# Antibody swaps against a phage gp6-like head-tail connector protein

The target is a phage gp6-like head-tail connector protein: MTDEEKKEYRDKLVEDCMKYNHIDYDDDKDIAETMVEAIASEELMELIPNFDPYNLTARQRLLVYSFVKELYDHREKYQNGTQQLTNAVSTMLLNEKYGGSSE

The starting antibody Fv, numbered sequentially along each chain, is: VH: EVQLVQSGAEVKKPGESLKISCKGSGYDFELSWTGWVRQMPGKGLEWMGLIITQISATEYSPSFQGQVTISADKSITTAYLQWSSLKASDTAMYYCARGDLLSPKPELSWGQGTLVTVSS VL: DIVMTQTPLSSPVTLGQPASISCRSSQSLQEGFKHTFLSWLQQRPGQPPRLLIYEVSNRASGVPDRFSGSGAGTDFTLKISRVEAEDVGVYYCMQESEIPITFGGGTKVEIK

This is the structural model for those sequences.
């Protein structure tokens, strides 16, 4: 895949995610894009073998949309940058993968 | 082993409500999606929607959006398909199916089906 | 929505002979990408569906090697090299590249 094709795919994913989650404000596009990047290009790549962030199944798209919704509804907690978002996504996914008793 | 056991057959009248169930065992219910598929008599398969149990995220096919509710109860590892007001055209076999969220291979396990008959 | 169109609707086959089932999608299932999310299901009479093939050509666990899948873009094929009595049923293609997940209309394989 070329860099242009990857950008088109990602732009479409972000647009669909905003539509699915009723994120209607253009001002929130940058934070939605950051959340999608943290989920799809970072956390899911670590947790799902052979995961391709530029080639998601329908179920993986829903997973991305749903985590963005959770992060977006509590976005005031993450105003200090990408690391806080990455940690939140990692916590949600790792706790589920390794069981609920750890926390 | 992985099992999906659905509630028994239903005979209802138009306008009545209904909630059918799909109880899973032998897998991590929270790290799974559970989907519902309709098969009208003599017809093919239609995807209705799914739920990602851990985050209670639902997806509905446009034809079923607003027509049914998909939900789950994690404490008893059970997914539900629910109508507030049944129509005769809801007469069909309904299957639940599940797959693992984090597996690289699609694993599809299916329930035995629940026959719903809606007639005057 | 991605519309999946299957042909033929019915495939009567002499026992031991091959069967071929075609599925066409209304848009490319990510042609040129790493993965193509096209699956085939089998539904034997009176039974729930089961997964046969995933990602175009990979057989699911326990599926005999007489089943094979192929294709790319918008055109996909399921082949049964030598049909056996247990292969009677309806076969569906399924895409999961886009929401919602959609199925083909089904192809009935029967022994004539």
């Amino acid at each position: 895949m070329t860099d242009e094709e990857k950008k088109e795919y990602r732009d479409k994913l972000v647009e669909d995610c905003m539509k699915y989650n009723h994120i209607d404000y253009d001002d929130d596009k940058d934070i939605a894009e950051t959340m999608v990047e943290a989920i799809a290009s970072e956390e899911l790549m670590e947790l799902i073998p052979n995961f391709d962030p530029y080639n998601l199944t329908a179920r993986q798209r829903l997973l991305v949309y749903s985590f963005v919704k959770e992060l977006y509804d509590h976005r005031e907690k993450y105003q200090n940058g990408t690391q806080q978002l990455t940690n939140a996504v990692s916590t949600m996914l790792l706790n589920e993968k390794y069981g609920g008793s750890s926390e | 082993e992985v099992q999906l056991v659905q509630s028994g057959a239903e005979v209802k009248k138009p306008g009545e409500s209904l909630k059918i169930s799909c109880k899973g065992s032998g897998y991590d219910f929270e790290l799974s999606w559970t989907g519902w598929v309709r098969q009208m008599p003599g017809k093919g398969l239609e995807w209705m929607g799914l739920i990602i149990t851990q985050i209670s995220a639902t997806e509905y096919s446009p034809s079923f959006q607003g027509q049914v509710t998909i939900s789950a109860d994690k404490s008893i590892t059970t997914a539900y398909l629910q109508w507030s007001s049944l129509k005769a055209s809801d007469t069909a076999m309904y299957y639940c199916a599940r797959g693992d969220l984090l597996s690289p291979k699609p694993e599809l396990s299916w329930g035995q089906g629940t026959l719903v008959t809606v007639s005057s | 929505d991605i519309v999946m169109t299957q042909t033929p609707l019915s495939s009567p086959v002499t026992l031991g002979q091959p069967a071929s089932i075609s599925c066409r999608s209304s848009q490319s299932l990510q042609e040129g990408f790493k993965h193509t999310f096209l699956s085939w299901l089998q539904q034997r009479p009176g039974q729930p569906p089961r997964l046969l093939i995933y990602e175009v050509s990979n057989r699911a666990s326990g599926v005999p090697d007489r089943f094979s899948g192929s294709g790319a873009g918008t055109d996909f094929t399921l082949k049964i090299s030598r049909v056996e009595a247990e292969d009677v049923g309806v076969y569906y293609c399924m895409q999961e590249s886009e929401i919602p997940i959609t199925f083909g209309g089904g192809t009935k394989v029967e022994i004539k």

Every complex here is a computed model, so the binding outcomes are predictions rather than measurements.

## The light chain's first loop

The first variant is light His35Lys, in CDR-L1, where the histidine rests against target Asn55 and makes a backbone hydrogen bond to it. Of the two, the starting design and the variant, the better predicted binder is the starting design, which remains the incumbent. The variant cannot be placed reliably on the target, so its contacts offer no explanation.

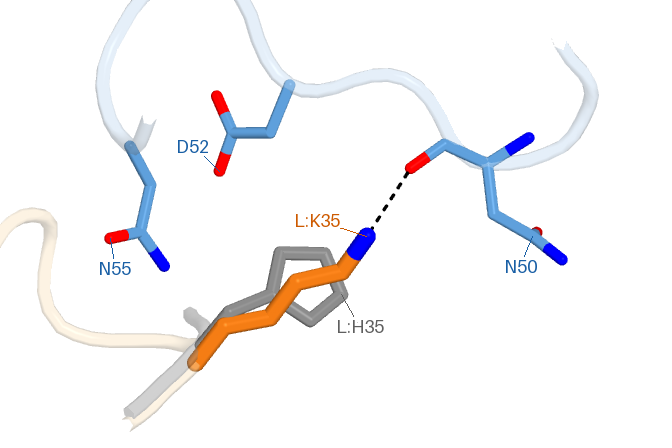
Light His35Lys near target Asn50, Asp52 and Asn55, with the old side chain gray, the new one orange and target residues blue. These views use one predicted model apiece and draw its polar contacts as dashes; the text goes by what most predictions agree on, which may be fewer bonds.

Light Phe33Val replaces a ring that touches target Met1, Tyr9 and Asn55. The predicted change is neutral, and the incumbent stays. Valine only grazes target Met1, Asp52 and Asn55, suggesting that the ring's contacts add little in this pose.

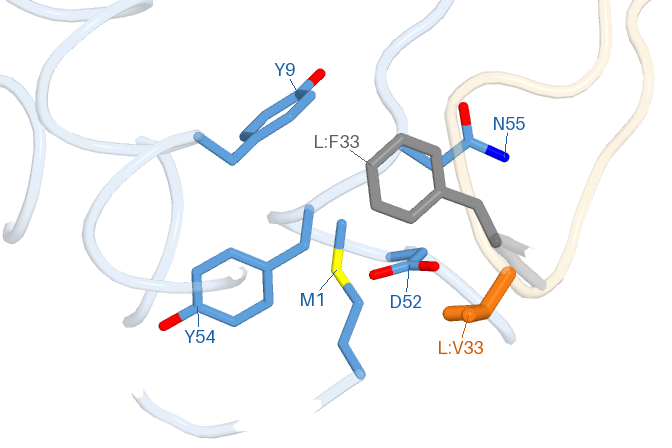
Light Phe33Val beside target Met1, Tyr9, Asp52 and Asn55.

## The heavy chain's second loop

Heavy Gln54Ile changes a CDR-H2 glutamine lying against target Glu96. Against this target, the variant is predicted to bind better, and it becomes the incumbent.

Isoleucine merely brushes target Leu63, Leu93 and Glu96, but the pose shifts. Heavy Leu31 reaches target Leu47, heavy Glu59 hydrogen-bonds to target Tyr20, and heavy Lys74 bonds to the backbone of target Glu96, while some other packing is lost. The benefit may come from this resettling more than from isoleucine's own contacts.

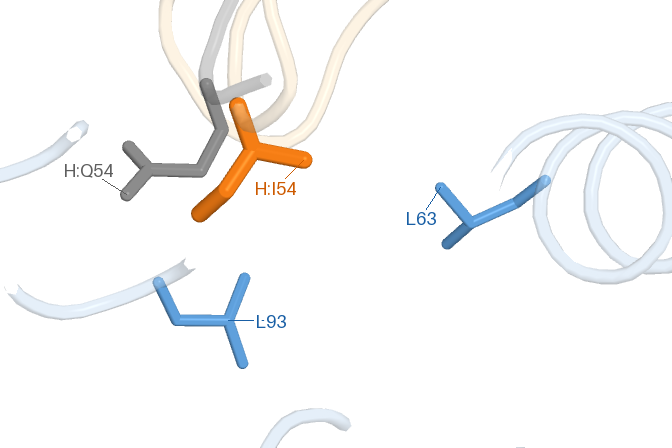
Heavy Gln54Ile near target Leu63 and Leu93, with the old binder laid onto the new pose.

## The rings of CDR-L1

Light Phe33Asn puts an amide in place of the ring, which now sits against target Tyr9, Lys12, Leu13 and Arg61. Between incumbent and variant, the prediction favors the incumbent by far. Asparagine touches target Asn55, the pose moves, and the new contacts of heavy Leu31 and Lys74 disappear. Since valine is tolerated, nonpolar character may matter more than size, though that swap comes in a different pose.

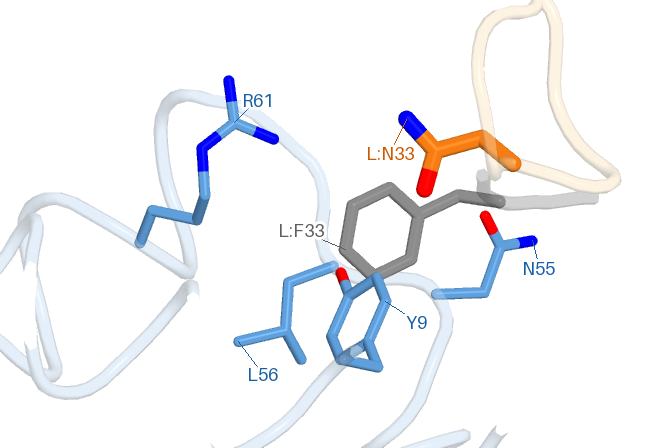
Light Phe33Asn near target Tyr9, Asn55 and Arg61, with the old binder laid onto the new pose.

Light His35Phe exchanges the ring that touches and hydrogen-bonds to target Asn55 for a nonpolar one. The computed result is a large setback. Phenylalanine keeps the contact but loses the bond, and heavy Leu31, Lys74 and Glu107 lose contacts too. With lysine also faring worse, this spot seems to prefer histidine's combination of compact shape and hydrogen bonding.

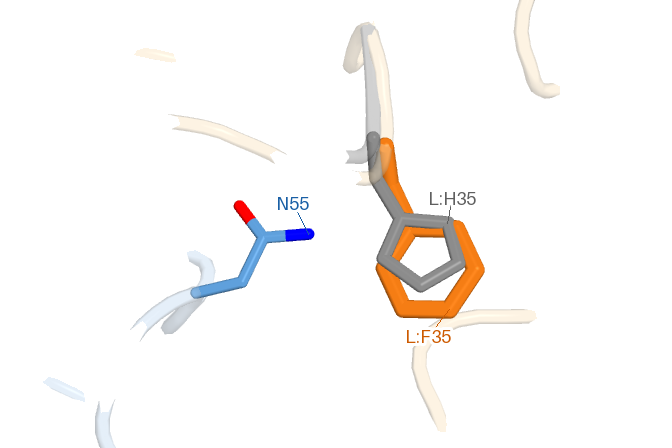
Light His35Phe beside target Asn55, with the old binder laid onto the new pose.

## The heavy chain around target Arg59

Heavy Gly99Leu adds a side chain in CDR-H3, where glycine scarcely reaches target Arg59. The variant is expected to bind about as well as the incumbent and is not kept. Leucine does settle against the arginine, but heavy Ile52 gives up target Leu62 and Leu63 as heavy Trp33 takes them on. The gains and losses plausibly cancel.

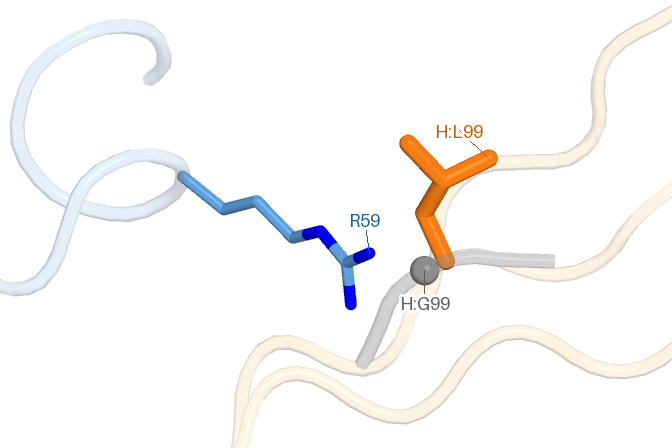
Heavy Gly99Leu beside target Arg59.

Heavy Trp33Gln replaces a bulky CDR-H1 ring that leans on target Arg59. Of the two designs, the variant is the better predicted binder, and it takes over as incumbent.

Glutamine keeps the arginine contact. Elsewhere, light Glu31 gains a salt bridge to target Arg61 while nearing the like-charged target Asp16, and heavy Leu102 and light Phe33 lose some packing. A slimmer, polar neighbor may suit the arginine, although these mixed changes leave the cause uncertain.

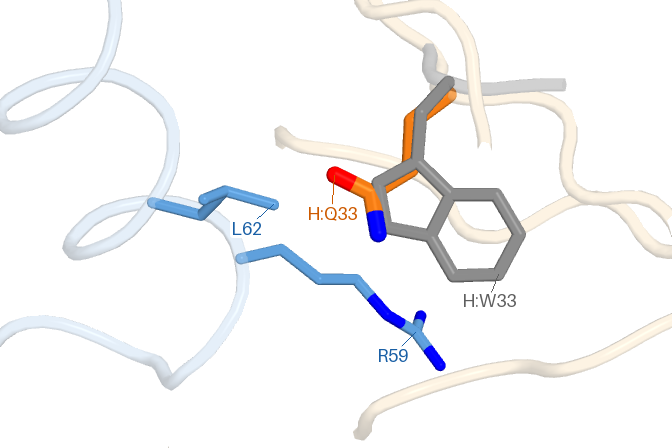
Heavy Trp33Gln near target Arg59 and Leu62.

## The hydrophobic patch under CDR-H2

Heavy Leu50Asn alters a leucine nestled against target Leu62. In the predictions, this is a major setback. Asparagine is similar in size but hardly meets that leucine. The likely cost is lost hydrophobic packing, with an amide facing a side chain that offers no hydrogen bond.

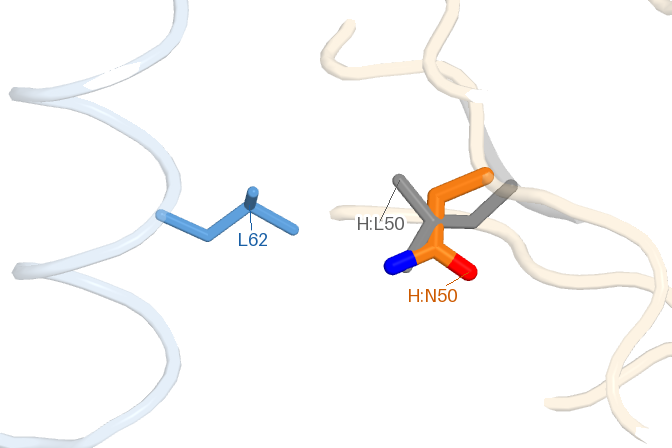
Heavy Leu50Asn beside target Leu62.

Heavy Ile55Trp enlarges a residue that fits against target Leu63, Ser66 and Phe67. The variant is modelled as a far worse binder than the incumbent. No dependable pose emerges, so crowding by the large ring is only a guess.

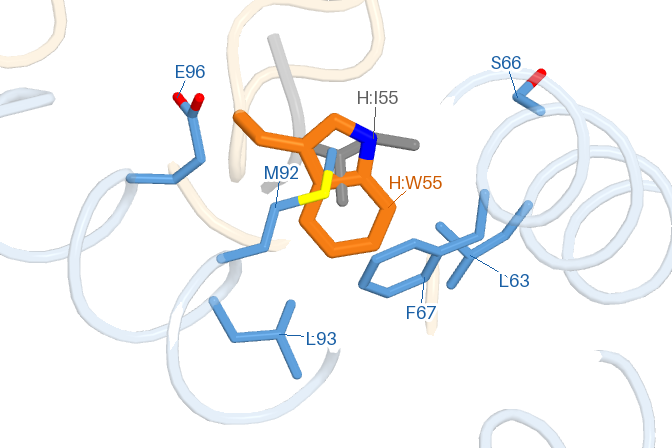
Heavy Ile55Trp laid onto the earlier design's pose, near target Leu63, Ser66, Phe67 and Leu93.

## The light chain's third loop

Light Ile99Phe changes a CDR-L3 residue touching target Tyr20 and Leu62. Of the pair, the incumbent is by far the stronger predicted binder. The ring contacts target Ala58, Arg59 and Leu62 but not Tyr20. Heavy Leu50 also loses target Leu62, and heavy Glu59 loses its hydrogen bond to target Ser66, so the added bulk probably disturbs a patch both chains share.

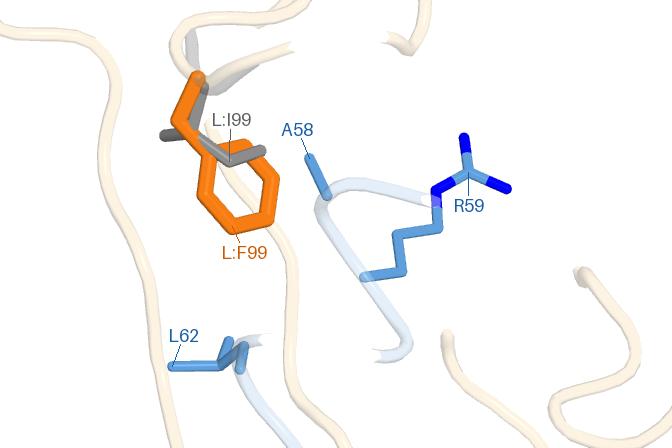
Light Ile99Phe near target Ala58, Arg59 and Leu62, with the old binder laid onto the new pose.

Light Glu96Leu replaces a glutamate that forms a salt bridge with target Arg59. The swap amounts to a predicted setback. Leucine rests on target Ala58, and the arginine gains a hydrogen bond with heavy Gln33 while losing one with heavy Glu107. The new contacts apparently cannot make up for the charge pair.

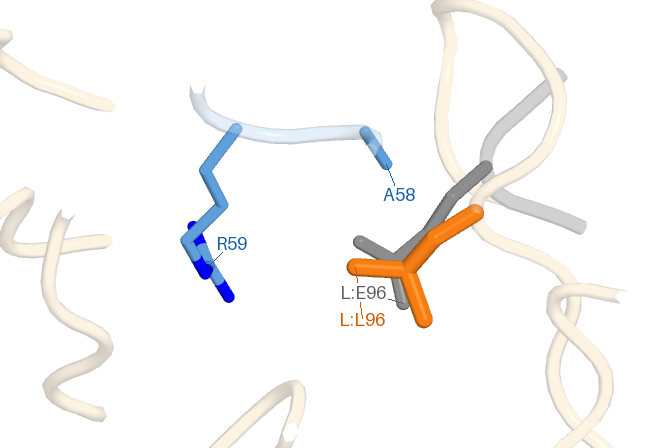
Light Glu96Leu beside target Ala58 and Arg59.

## CDR-H2 beside target Glu96

Heavy Ser56Lys puts a positive charge where serine hydrogen-bonds to target Glu96. Predicted binding is about as good as the incumbent's, and serine stays. Lysine lies against the glutamate without forming a salt bridge, a reminder that nearby opposite charges need not pair.

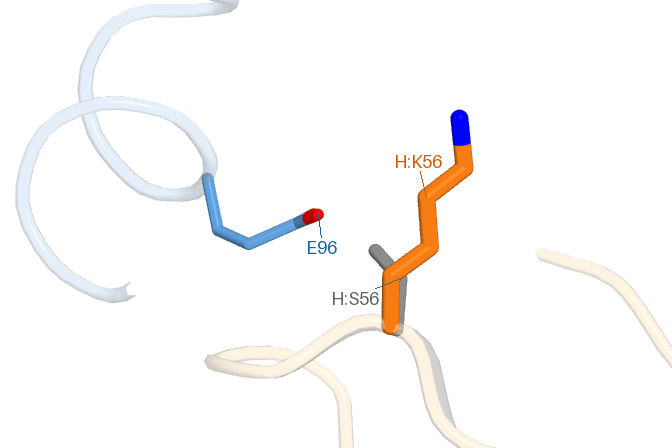
Heavy Ser56Lys beside target Glu96.

## Along CDR-L1

Light Gly32Phe adds a ring at a position with no lasting target contact. Of the two, the better predicted binder is the variant, which becomes the incumbent.

Phenylalanine lies against target Glu8 and Lys12, charged residues whose carbon stems can support a ring. Light Glu31 no longer sits close to target Asp16, while heavy Ala57 and Leu102 pick up target Glu70 and Ile48, respectively. Both added packing and eased repulsion may help.

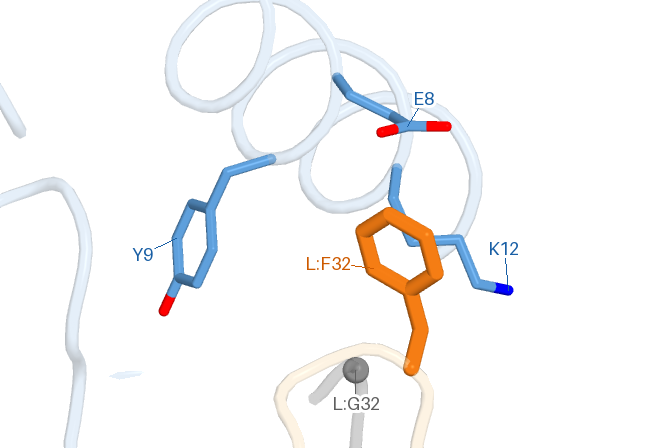
Light Gly32Phe near target Glu8, Tyr9 and Lys12.

Light Phe37Ile trims a residue resting on target Thr57 and Ala58. The computed verdict is neutral, so phenylalanine stays. Isoleucine retains only the alanine, but light Phe32 reaches target Tyr9 and heavy Pro106 gains a backbone hydrogen bond to target Arg59, perhaps compensating.

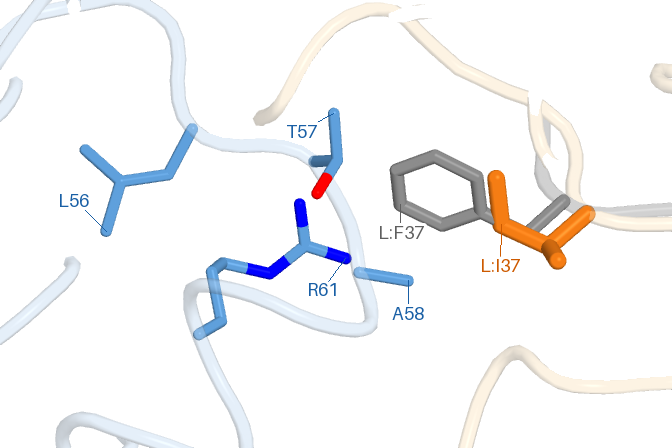
Light Phe37Ile near target Leu56, Thr57, Ala58 and Arg61.

## The heavy chain's third loop

Heavy Asp100Tyr replaces an aspartate that only skims target Arg59. The variant is predicted to bind far worse than the incumbent. Tyrosine finds no stable contact, the pose shifts, and heavy Leu31, Ala57 and Glu107 lose contacts. The aspartate may help shape the loop or complement the arginine's charge.

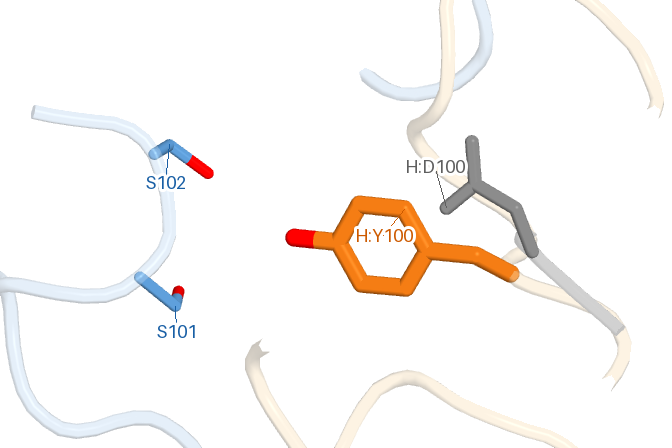
Heavy Asp100Tyr with target Ser101 and Ser102, the old binder laid onto the new pose.

## The whole interface

The best design overall carries heavy Gln54Ile, heavy Trp33Gln and light Gly32Phe. It is predicted to bind far better than the start, with moderate confidence in the modelled interface.

Its sequence is: VH: EVQLVQSGAEVKKPGESLKISCKGSGYDFELSQTGWVRQMPGKGLEWMGLIITIISATEYSPSFQGQVTISADKSITTAYLQWSSLKASDTAMYYCARGDLLSPKPELSWGQGTLVTVSS VL: DIVMTQTPLSSPVTLGQPASISCRSSQSLQEFFKHTFLSWLQQRPGQPPRLLIYEVSNRASGVPDRFSGSGAGTDFTLKISRVEAEDVGVYYCMQESEIPITFGGGTKVEIK

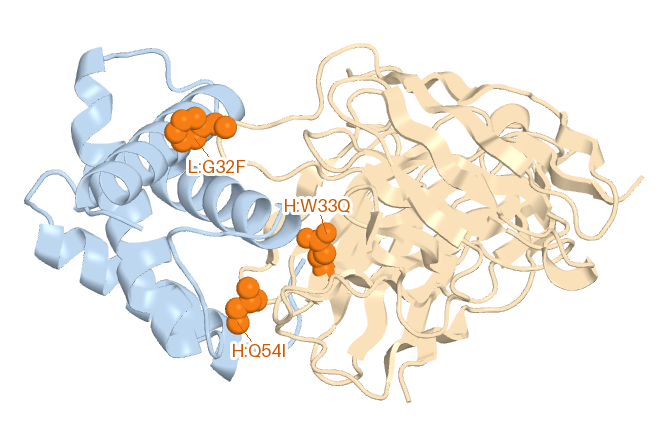
The final complex, with the target pale blue, the binder pale orange and side chains that differ from the start as orange spheres.

The predictions favor medium-sized aliphatic side chains over target Leu62, Leu63 and Phe67, supplied by heavy Leu50, Ile52 and Ile55 and light Ile99. They also prefer isoleucine to glutamine at heavy 54, which ends up against target Leu47. Around target Arg59, they favor acidic light Glu96 and heavy Asp100, with glutamine over tryptophan at heavy 33. Heavy Glu59 and Lys74 add modelled salt bridges to target Lys69 and Glu96, though no swap tests them.

In CDR-L1, the favored pattern is a ring at light 32, a nonpolar residue at light 33, and histidine at light 35 to hydrogen-bond with target Asn55.

The predictions argue against asparagine at heavy 50 or light 33, against large rings at heavy 55, heavy 100 or light 99, and against trading the salt bridge at light 96 for hydrophobic packing. Added bulk fares best at light 32, where it reaches target surface without displacing the packing already there.